# Mutating a minibinder against a Deefgea GIY-YIG nuclease family protein

The target is a GIY-YIG nuclease family protein from Deefgea.

Target sequence, possibly a single domain: MTWFVYILVCRGNRLYTGVTTDIERRYVQHLNGKGARYTRAFPPERILIRWLCNDQRVALRVEYAIKQLTTAQKWALVAESSSLGEELRCIDGIWTEVKLKELKV

Starting minibinder sequence: MTEGDIYKELIKKLAGEKKNVVLLVKRYIDKGKPYIVVLIITDEGIYIVILDKNFNIVSVYKR

Computed backbone of the complex, before any changes:
């Protein structure tokens, strides 16, 4: 099962961090005011970045860690990233980012 | 010494021999100067390390 940790850009350049197994459905919930109290007050404008992983515990730890960051630190995390995002895999006992394979159209 | 070796040494120095560590590394530009943000996530805490382009530590925060 794939877990997504994501950051939304919301109204007023505000950031929201979440975790879900279905990012498209969760984003629609946020748009419709049914996602979270924060995103009702500051509606989402786009998905800024997402990470994918197959481990719920890791996803929840990453979400918690990102929520501890300042807004400036969150922006630093996404400075070179695209909306495509990156996968987290365990390599030599460390969970690290692996770039998603580029798909040709 | 590889870039990966540098991050492993940071983990060892800051978090010791912790297991199930998550490492996030991102590069960014601030006022025309390149930096590296290194997020080290353990069960006991979070370290935020800012490096310059030469991998010198600019700042360390623990949360």
């Amino acid at each position: 099962m794939t877990w997504f940790v994501y950051i939304l850009v919301c109204r007023g350049n505000r950031l929201y961090t979440g975790v879900t197994t279905d990012i498209e459905r969760r984003y629609v919930q946020h748009l419709n005011g049914k996602g979270a109290r924060y995103t009702r007050a500051f509606p989402p404008e786009r998905i800024l970045i997402r990470w994918l992983c197959n481990d719920q515990r890791v996803a929840l730890r990453v979400e918690y860690a990102i929520k501890q960051l300042t807004t400036a630190q969150k922006w630093a995390l996404v400075a070179e990233s695209s909306s495509l995002g990156e996968e987290l895999r365990c390599i030599d006992g460390i969970w690290t980012e692996v770039k998603l394979k580029e798909l040709k159209v | 010494m590889t870039e990966g070796d540098i991050y492993k040494e940071l983990i060892k120095k800051l978090a010791g021999e912790k297991k199930n560590v998550v490492l996030l590394v991102k590069r960014y530009i601030d006022k025309g100067k390149p930096y590296i943000v290194v997020l080290i996530i353990t069960d006991e805490g979070i370290y935020i390390v800012i490096l310059d382009k030469n991998f010198n530590i600019v700042s360390v925060y623990k949360r």

All structures and binding outcomes here are computed predictions, not measurements.

## p.Gly45Ala + p.Arg63Asp

Consider p.Gly45Ala + p.Arg63Asp. Relative to the starting design, our first reference, predicted affinity is raised.

On binder strand 4, Arg63 rests against target Gln68, whereas Asp63 hydrogen-bonds to target Tyr64, whose hydroxyl suits a carboxylate. The binder's new loop residue Ala45 grazes target Arg61, which gains a backbone hydrogen bond with binder Thr42 and loses one with binder Asn20. Neither mutation can be credited alone; both enter the new reference.

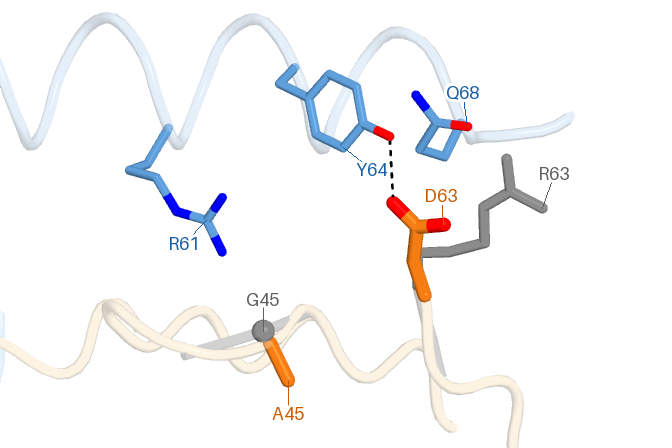
Close-up of p.Gly45Ala + p.Arg63Asp, with old side chains gray, new ones orange, and target Arg61, Tyr64 and Gln68 blue. Only one of the repeated predictions is pictured each time, with dashes for its possible hydrogen bonds; the discussion ignores those that don't recur across predictions.

## p.Leu39Met + p.Ile41Gln

Predicted binding with p.Leu39Met + p.Ile41Gln worsens sharply.

On binder strand 2, Ile41 lies against target Arg61, Val62 and Ala65, while Leu39 skims target Ala65 and Leu69. The mutant docks differently, with both new side chains meeting target Trp51. Polar glutamine may suit the original, largely nonpolar patch poorly. The reference stands.

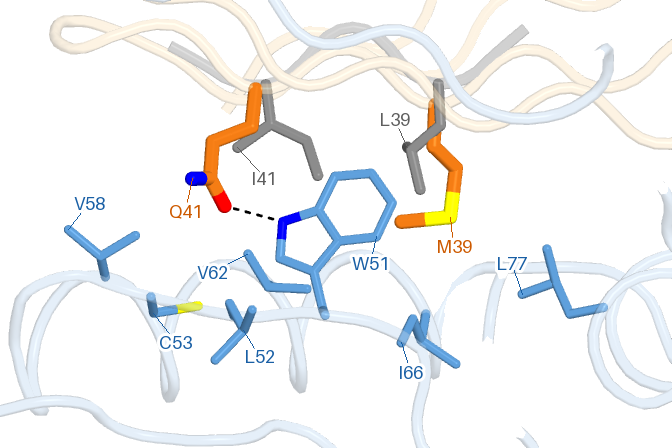
The p.Leu39Met + p.Ile41Gln pose, reference overlaid, with target Trp51, Ile66 and Leu77.

## p.Leu24Glu + p.Ile41Leu

Modelled binding after p.Leu24Glu + p.Ile41Leu is far worse than that of the reference.

On binder strand 1, Leu24 contacts target Glu97. Glu24 instead forms a salt bridge with target Arg50 but approaches the like-charged Glu87. Binder Leu41 meets target Trp51 and Val62, and the shifted binder loses the backbone pairing between its Val21 and target Trp95. The added charge may be responsible; neither mutation is kept.

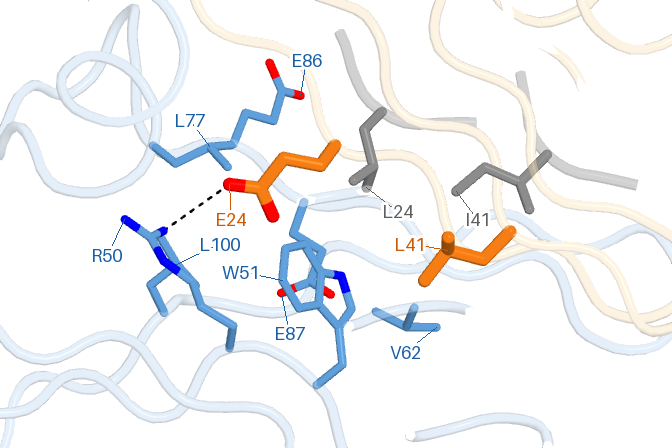
Close-up of p.Leu24Glu + p.Ile41Leu with target Arg50, Trp51, Val62 and Glu87.

## p.Asn20Gln + p.Ile41Lys

Predicted affinity for the p.Asn20Gln + p.Ile41Lys mutant goes down steeply.

No reliable complex emerges, so only the old contacts offer clues. Binder loop residue Asn20 merely brushes target Gly93 and Trp95. The likelier cause is a charge where binder Ile41 covered target Val62 and Ala65. Both mutations are dropped.

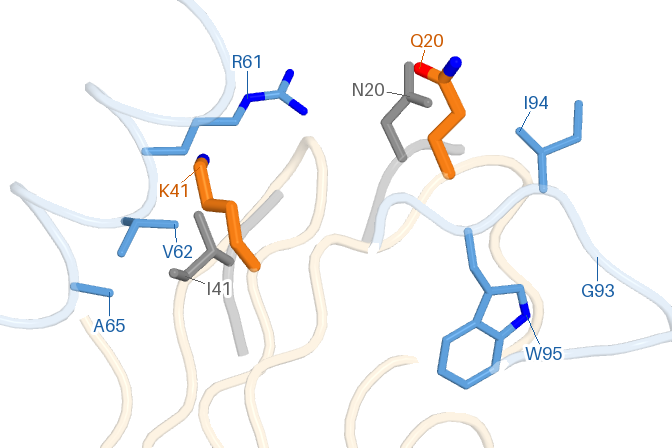
Close-up of p.Asn20Gln + p.Ile41Lys with target Val62, Ala65, Gly93 and Trp95.

## p.Ile46Leu

Consider p.Ile46Leu. Predicted affinity is essentially neither raised nor lowered.

On binder strand 3, either isomer covers target Tyr64 and Ala65, with leucine trading target Arg61 for Gln68. This stretch of helix apparently accepts either branching pattern. The reference keeps Ile46.

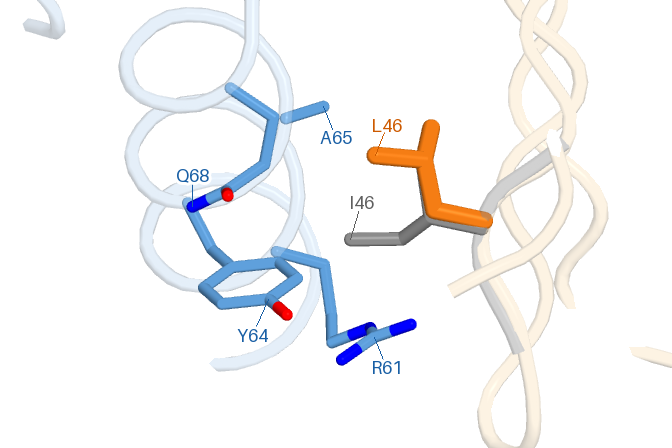
Close-up of p.Ile46Leu with target Arg61, Tyr64, Ala65 and Gln68.

## p.Asn20Ser + p.Ile41Trp

Computed binding with p.Asn20Ser + p.Ile41Trp worsens greatly.

The binder cannot be placed with confidence. Tryptophan is hydrophobic but may be too bulky for the spot binder Ile41 occupies against the target helix, although the loop serine could contribute. Neither is retained.

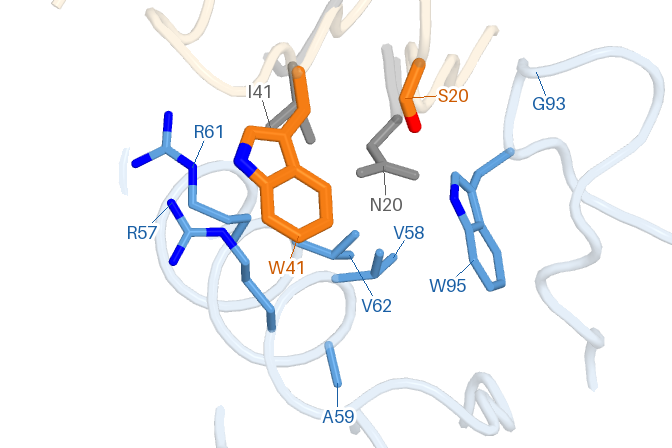
The p.Asn20Ser + p.Ile41Trp mutant on the reference pose, with target Arg61, Val62 and Trp95.

## p.Leu24Pro

Predicted binding after p.Leu24Pro falls far below that of the reference.

The docking is uncertain. Proline lacks an amide hydrogen and restricts the backbone, so it plausibly distorts binder strand 1, which pairs with the target at Trp95. Binder Leu24 stays.

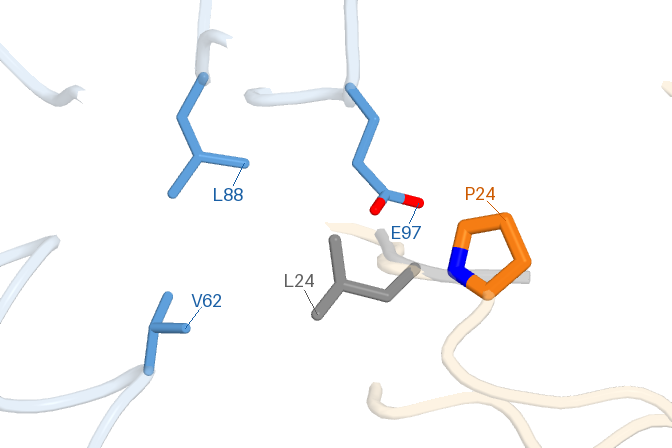
The p.Leu24Pro mutant on the reference pose, with target Val62, Leu88 and Glu97.

## p.Leu24Tyr + p.Glu44Asp

Predicted affinity for p.Leu24Tyr + p.Glu44Asp drops sharply.

There is no trustworthy pose to inspect. Binder loop residue Glu44 only grazes target Arg61, so suspicion falls on the tyrosine, whose hydroxyl might be stranded near nonpolar target Val62 and Leu88. The reference is unchanged.

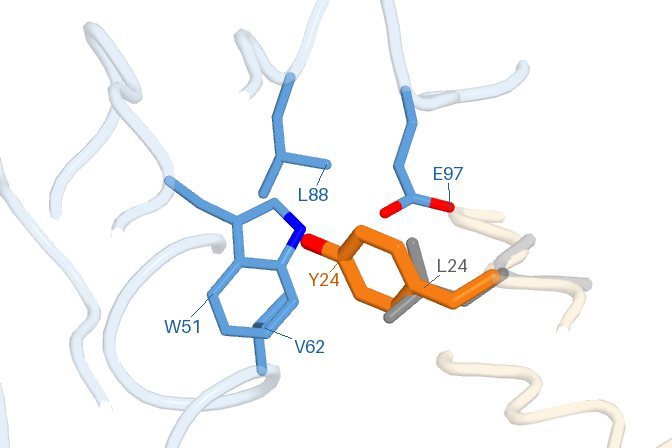
The p.Leu24Tyr site on the reference pose, with target Trp51, Val62, Leu88 and Glu97.

## p.Leu24Pro + p.Asp43Ser

Consider p.Leu24Pro + p.Asp43Ser. Expected affinity is greatly lowered.

Again the binder's placement is unresolved. Serine cannot reproduce the salt bridge from binder loop residue Asp43 to target Arg57, but proline alone already causes a large drop, so the bridge's value remains unknown. Neither mutation carries forward.

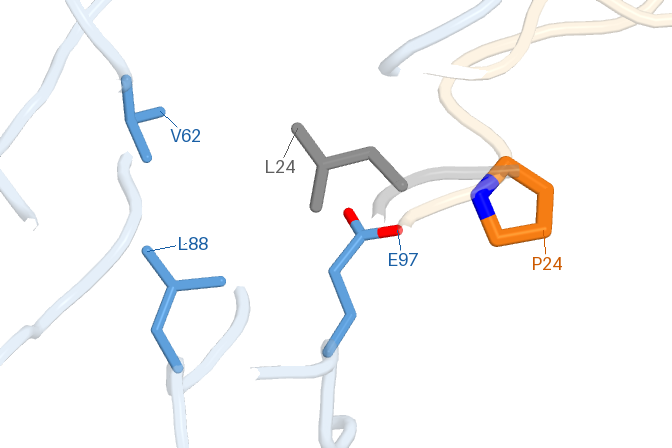
The p.Leu24Pro site on the reference pose, with target Val62, Leu88 and Glu97.

## p.Leu24Phe + p.Tyr35Arg

Predicted binding with p.Leu24Phe + p.Tyr35Arg improves.

Binder Phe24 keeps leucine's contact with target Glu97 and adds target Trp51, Val62, Leu77 and Leu88. Its ring suits this hydrophobic pocket and, unlike tyrosine, brings no hydroxyl to bury. Position 35, on binder strand 2, has no persistent target contact before or after, so phenylalanine is the likelier contributor, though it is not tested alone. Both join the reference.

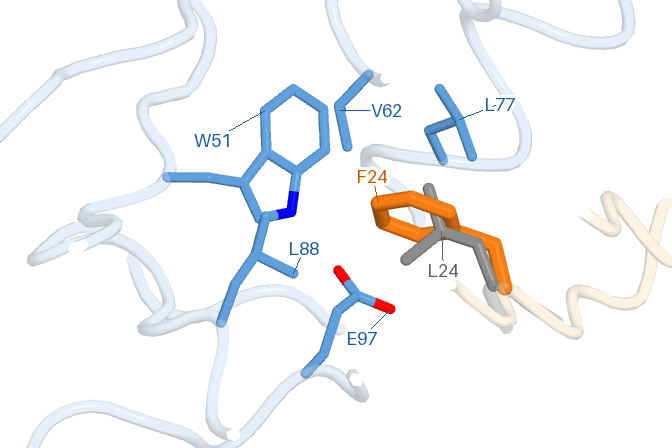
Close-up of p.Leu24Phe with target Trp51, Val62, Leu77, Leu88 and Glu97.

## p.Ile11Ser + p.Tyr28Phe

Modelled binding after p.Ile11Ser + p.Tyr28Phe is much weaker than the reference's.

In the reference, Ile11 on the binder helix skims target Ile94, and Tyr28 on binder strand 1 leans on target Ala76. The mutant has no dependable pose, and these modest contacts do not explain the loss. Serine might destabilize the binder's own fold. Both mutations are discarded.

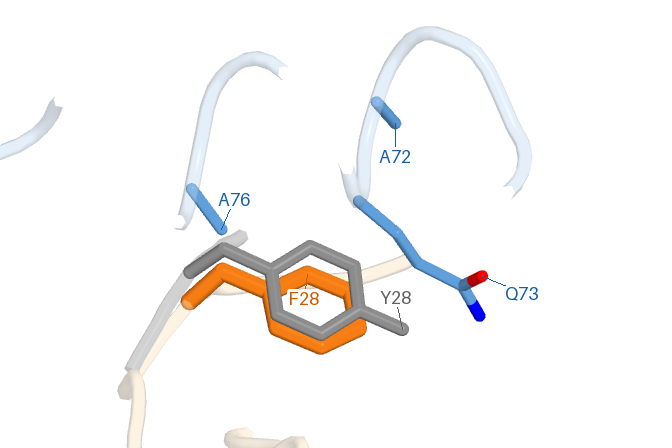
The p.Tyr28Phe site on the reference pose, with target Ala72, Gln73 and Ala76.

## p.Arg27Met + p.Ile50Phe

Predicted affinity for p.Arg27Met + p.Ile50Phe goes far down.

Binder positions 27 and 50, on strands 1 and 3, hardly reach the target before or after. The binder shifts, and its Asp43 loses the salt bridge to target Arg57, but the contacts do not reveal why. The reference stands.

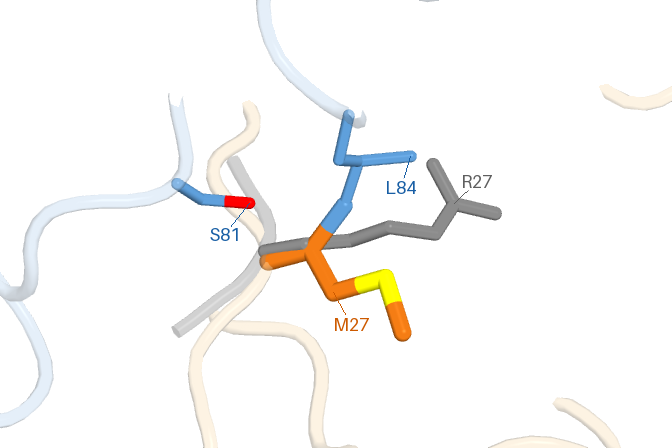
The p.Arg27Met site, reference overlaid on the mutant pose, with target Ser81 and Leu84.

## p.Phe24Met

Consider p.Phe24Met. Relative to the reference, predicted affinity is about level.

Binder Met24 still reaches target Trp51, Val62 and Glu97, while giving up packing against Leu77 and Leu88. A flexible nonpolar chain seems sufficient, suggesting that the pocket does not require a ring. The reference keeps Phe24.

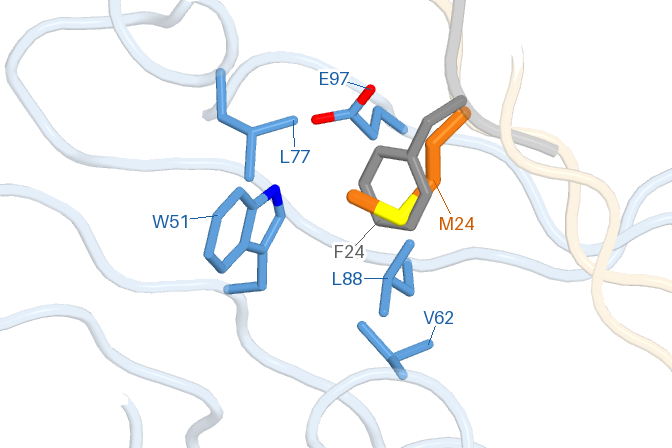
Close-up of p.Phe24Met with target Trp51, Val62, Leu77, Leu88 and Glu97.

## p.Val21Gln + p.Leu23His

Computed binding with p.Val21Gln + p.Leu23His holds.

On binder strand 1, both original residues make backbone hydrogen bonds with target Trp95; their replacements only brush it. The pose shifts, and binder Tyr28 gains a hydrogen bond to target Gln73, which may help offset the lost pairing. Neither mutation is adopted.

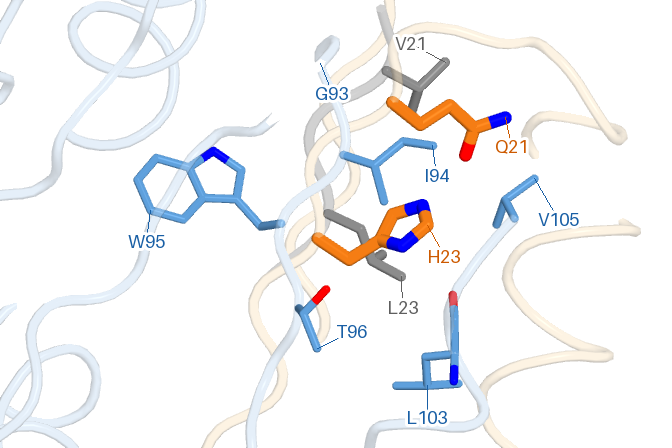
Close-up of p.Val21Gln + p.Leu23His with target Gly93, Ile94, Trp95 and Thr96.

## p.Ile50Ser

Predicted binding after p.Ile50Ser is on par with the reference.

From binder strand 3, either residue makes only glancing contact with target Gln73, so a small polar side chain probably sacrifices little at the interface. The binder keeps Ile50.

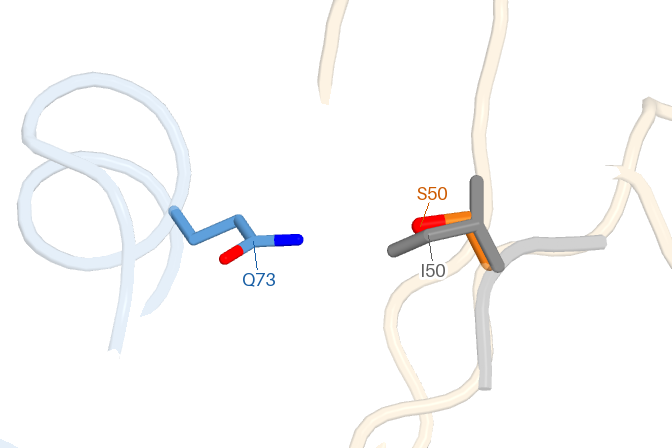
Close-up of p.Ile50Ser with target Gln73.

## p.Lys26Gly

Predicted affinity for the p.Lys26Gly mutant goes up.

On binder strand 1, Lys26 lies against target Ala76 and Leu77 and forms a salt bridge with Glu97. Glycine loses the bridge and most of that packing. Binder Phe24 also leaves target Glu97, while binder Tyr28 gains a hydrogen bond to target Gln73. Removing a long, charged chain may let the strand settle better against this nonpolar helix surface, outweighing the salt bridge. This mutant becomes the reference.

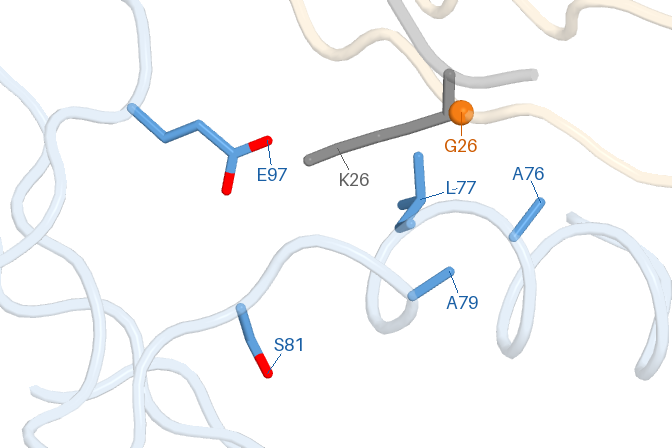
Close-up of p.Lys26Gly with target Ala76, Leu77 and Glu97.

## p.Asn20Leu + p.Arg27Tyr

Consider p.Asn20Leu + p.Arg27Tyr. Expected affinity is roughly unchanged.

Binder Leu20 brushes target Arg57, Val58, Arg61 and Trp95, and binder Tyr27 grazes target Ala76. Both remain peripheral, like their predecessors, which may explain the tolerance. Binder Tyr28 loses its hydrogen bond to target Gln73 without evident net cost. Neither mutation is kept.

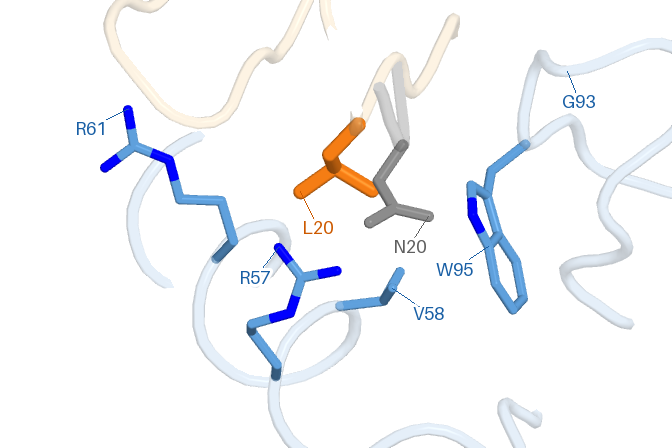
Close-up of p.Asn20Leu with target Arg57, Val58, Arg61 and Trp95.

## p.Asn20Tyr + p.Tyr28Met

Modelled binding with p.Asn20Tyr + p.Tyr28Met holds steady.

Binder Tyr20 gains packing against target Val58 and Leu100. Binder Met28 covers target Ala72, Gln73 and Ala76 but lacks tyrosine's hydrogen bond. As the pose shifts, binder Asp63 also loses its bond to target Tyr64. Gains and losses may cancel, and the reference stands.

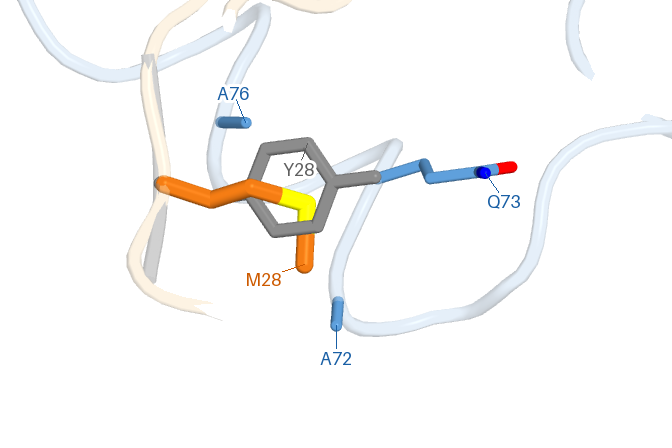
The p.Tyr28Met site, reference overlaid on the mutant pose, with target Ala72, Gln73 and Ala76.

## The resulting design and the target's preferences

The best design carries p.Leu24Phe + p.Lys26Gly + p.Tyr35Arg + p.Gly45Ala + p.Arg63Asp. Its interface is confidently modelled, and its predicted binding is far better than the starting design's.

Final sequence: MTEGDIYKELIKKLAGEKKNVVLFVGRYIDKGKPRIVVLIITDEAIYIVILDKNFNIVSVYKD

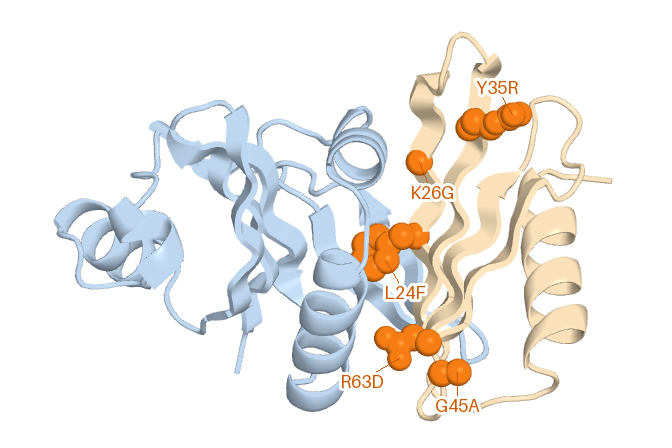
The final complex, with target pale blue, binder pale orange, and side chains differing from the start as orange spheres.

The predictions favor a largely nonpolar binder sheet against the target's helices. At binder position 24, they favor phenylalanine or methionine for the pocket around target Trp51 and Val62, and at position 26, glycine over lysine. Binder Leu39, Ile41, Ile48 and isoleucine or leucine at 46 cover the target from Val62 to Leu69, while binder Val22 meets target Trp95.

Around this core, binder Tyr28, Thr42 and Asp63 hydrogen-bond to target Gln73, Arg61 and Tyr64, respectively, although the first and last bonds appear dispensable. Binder positions 20, 21 and 23 tolerate some variation.

The predictions argue most clearly against proline at binder position 24. They also disfavor glutamate or tyrosine there, and every tested replacement of binder Ile41, although those mutations always came paired with another.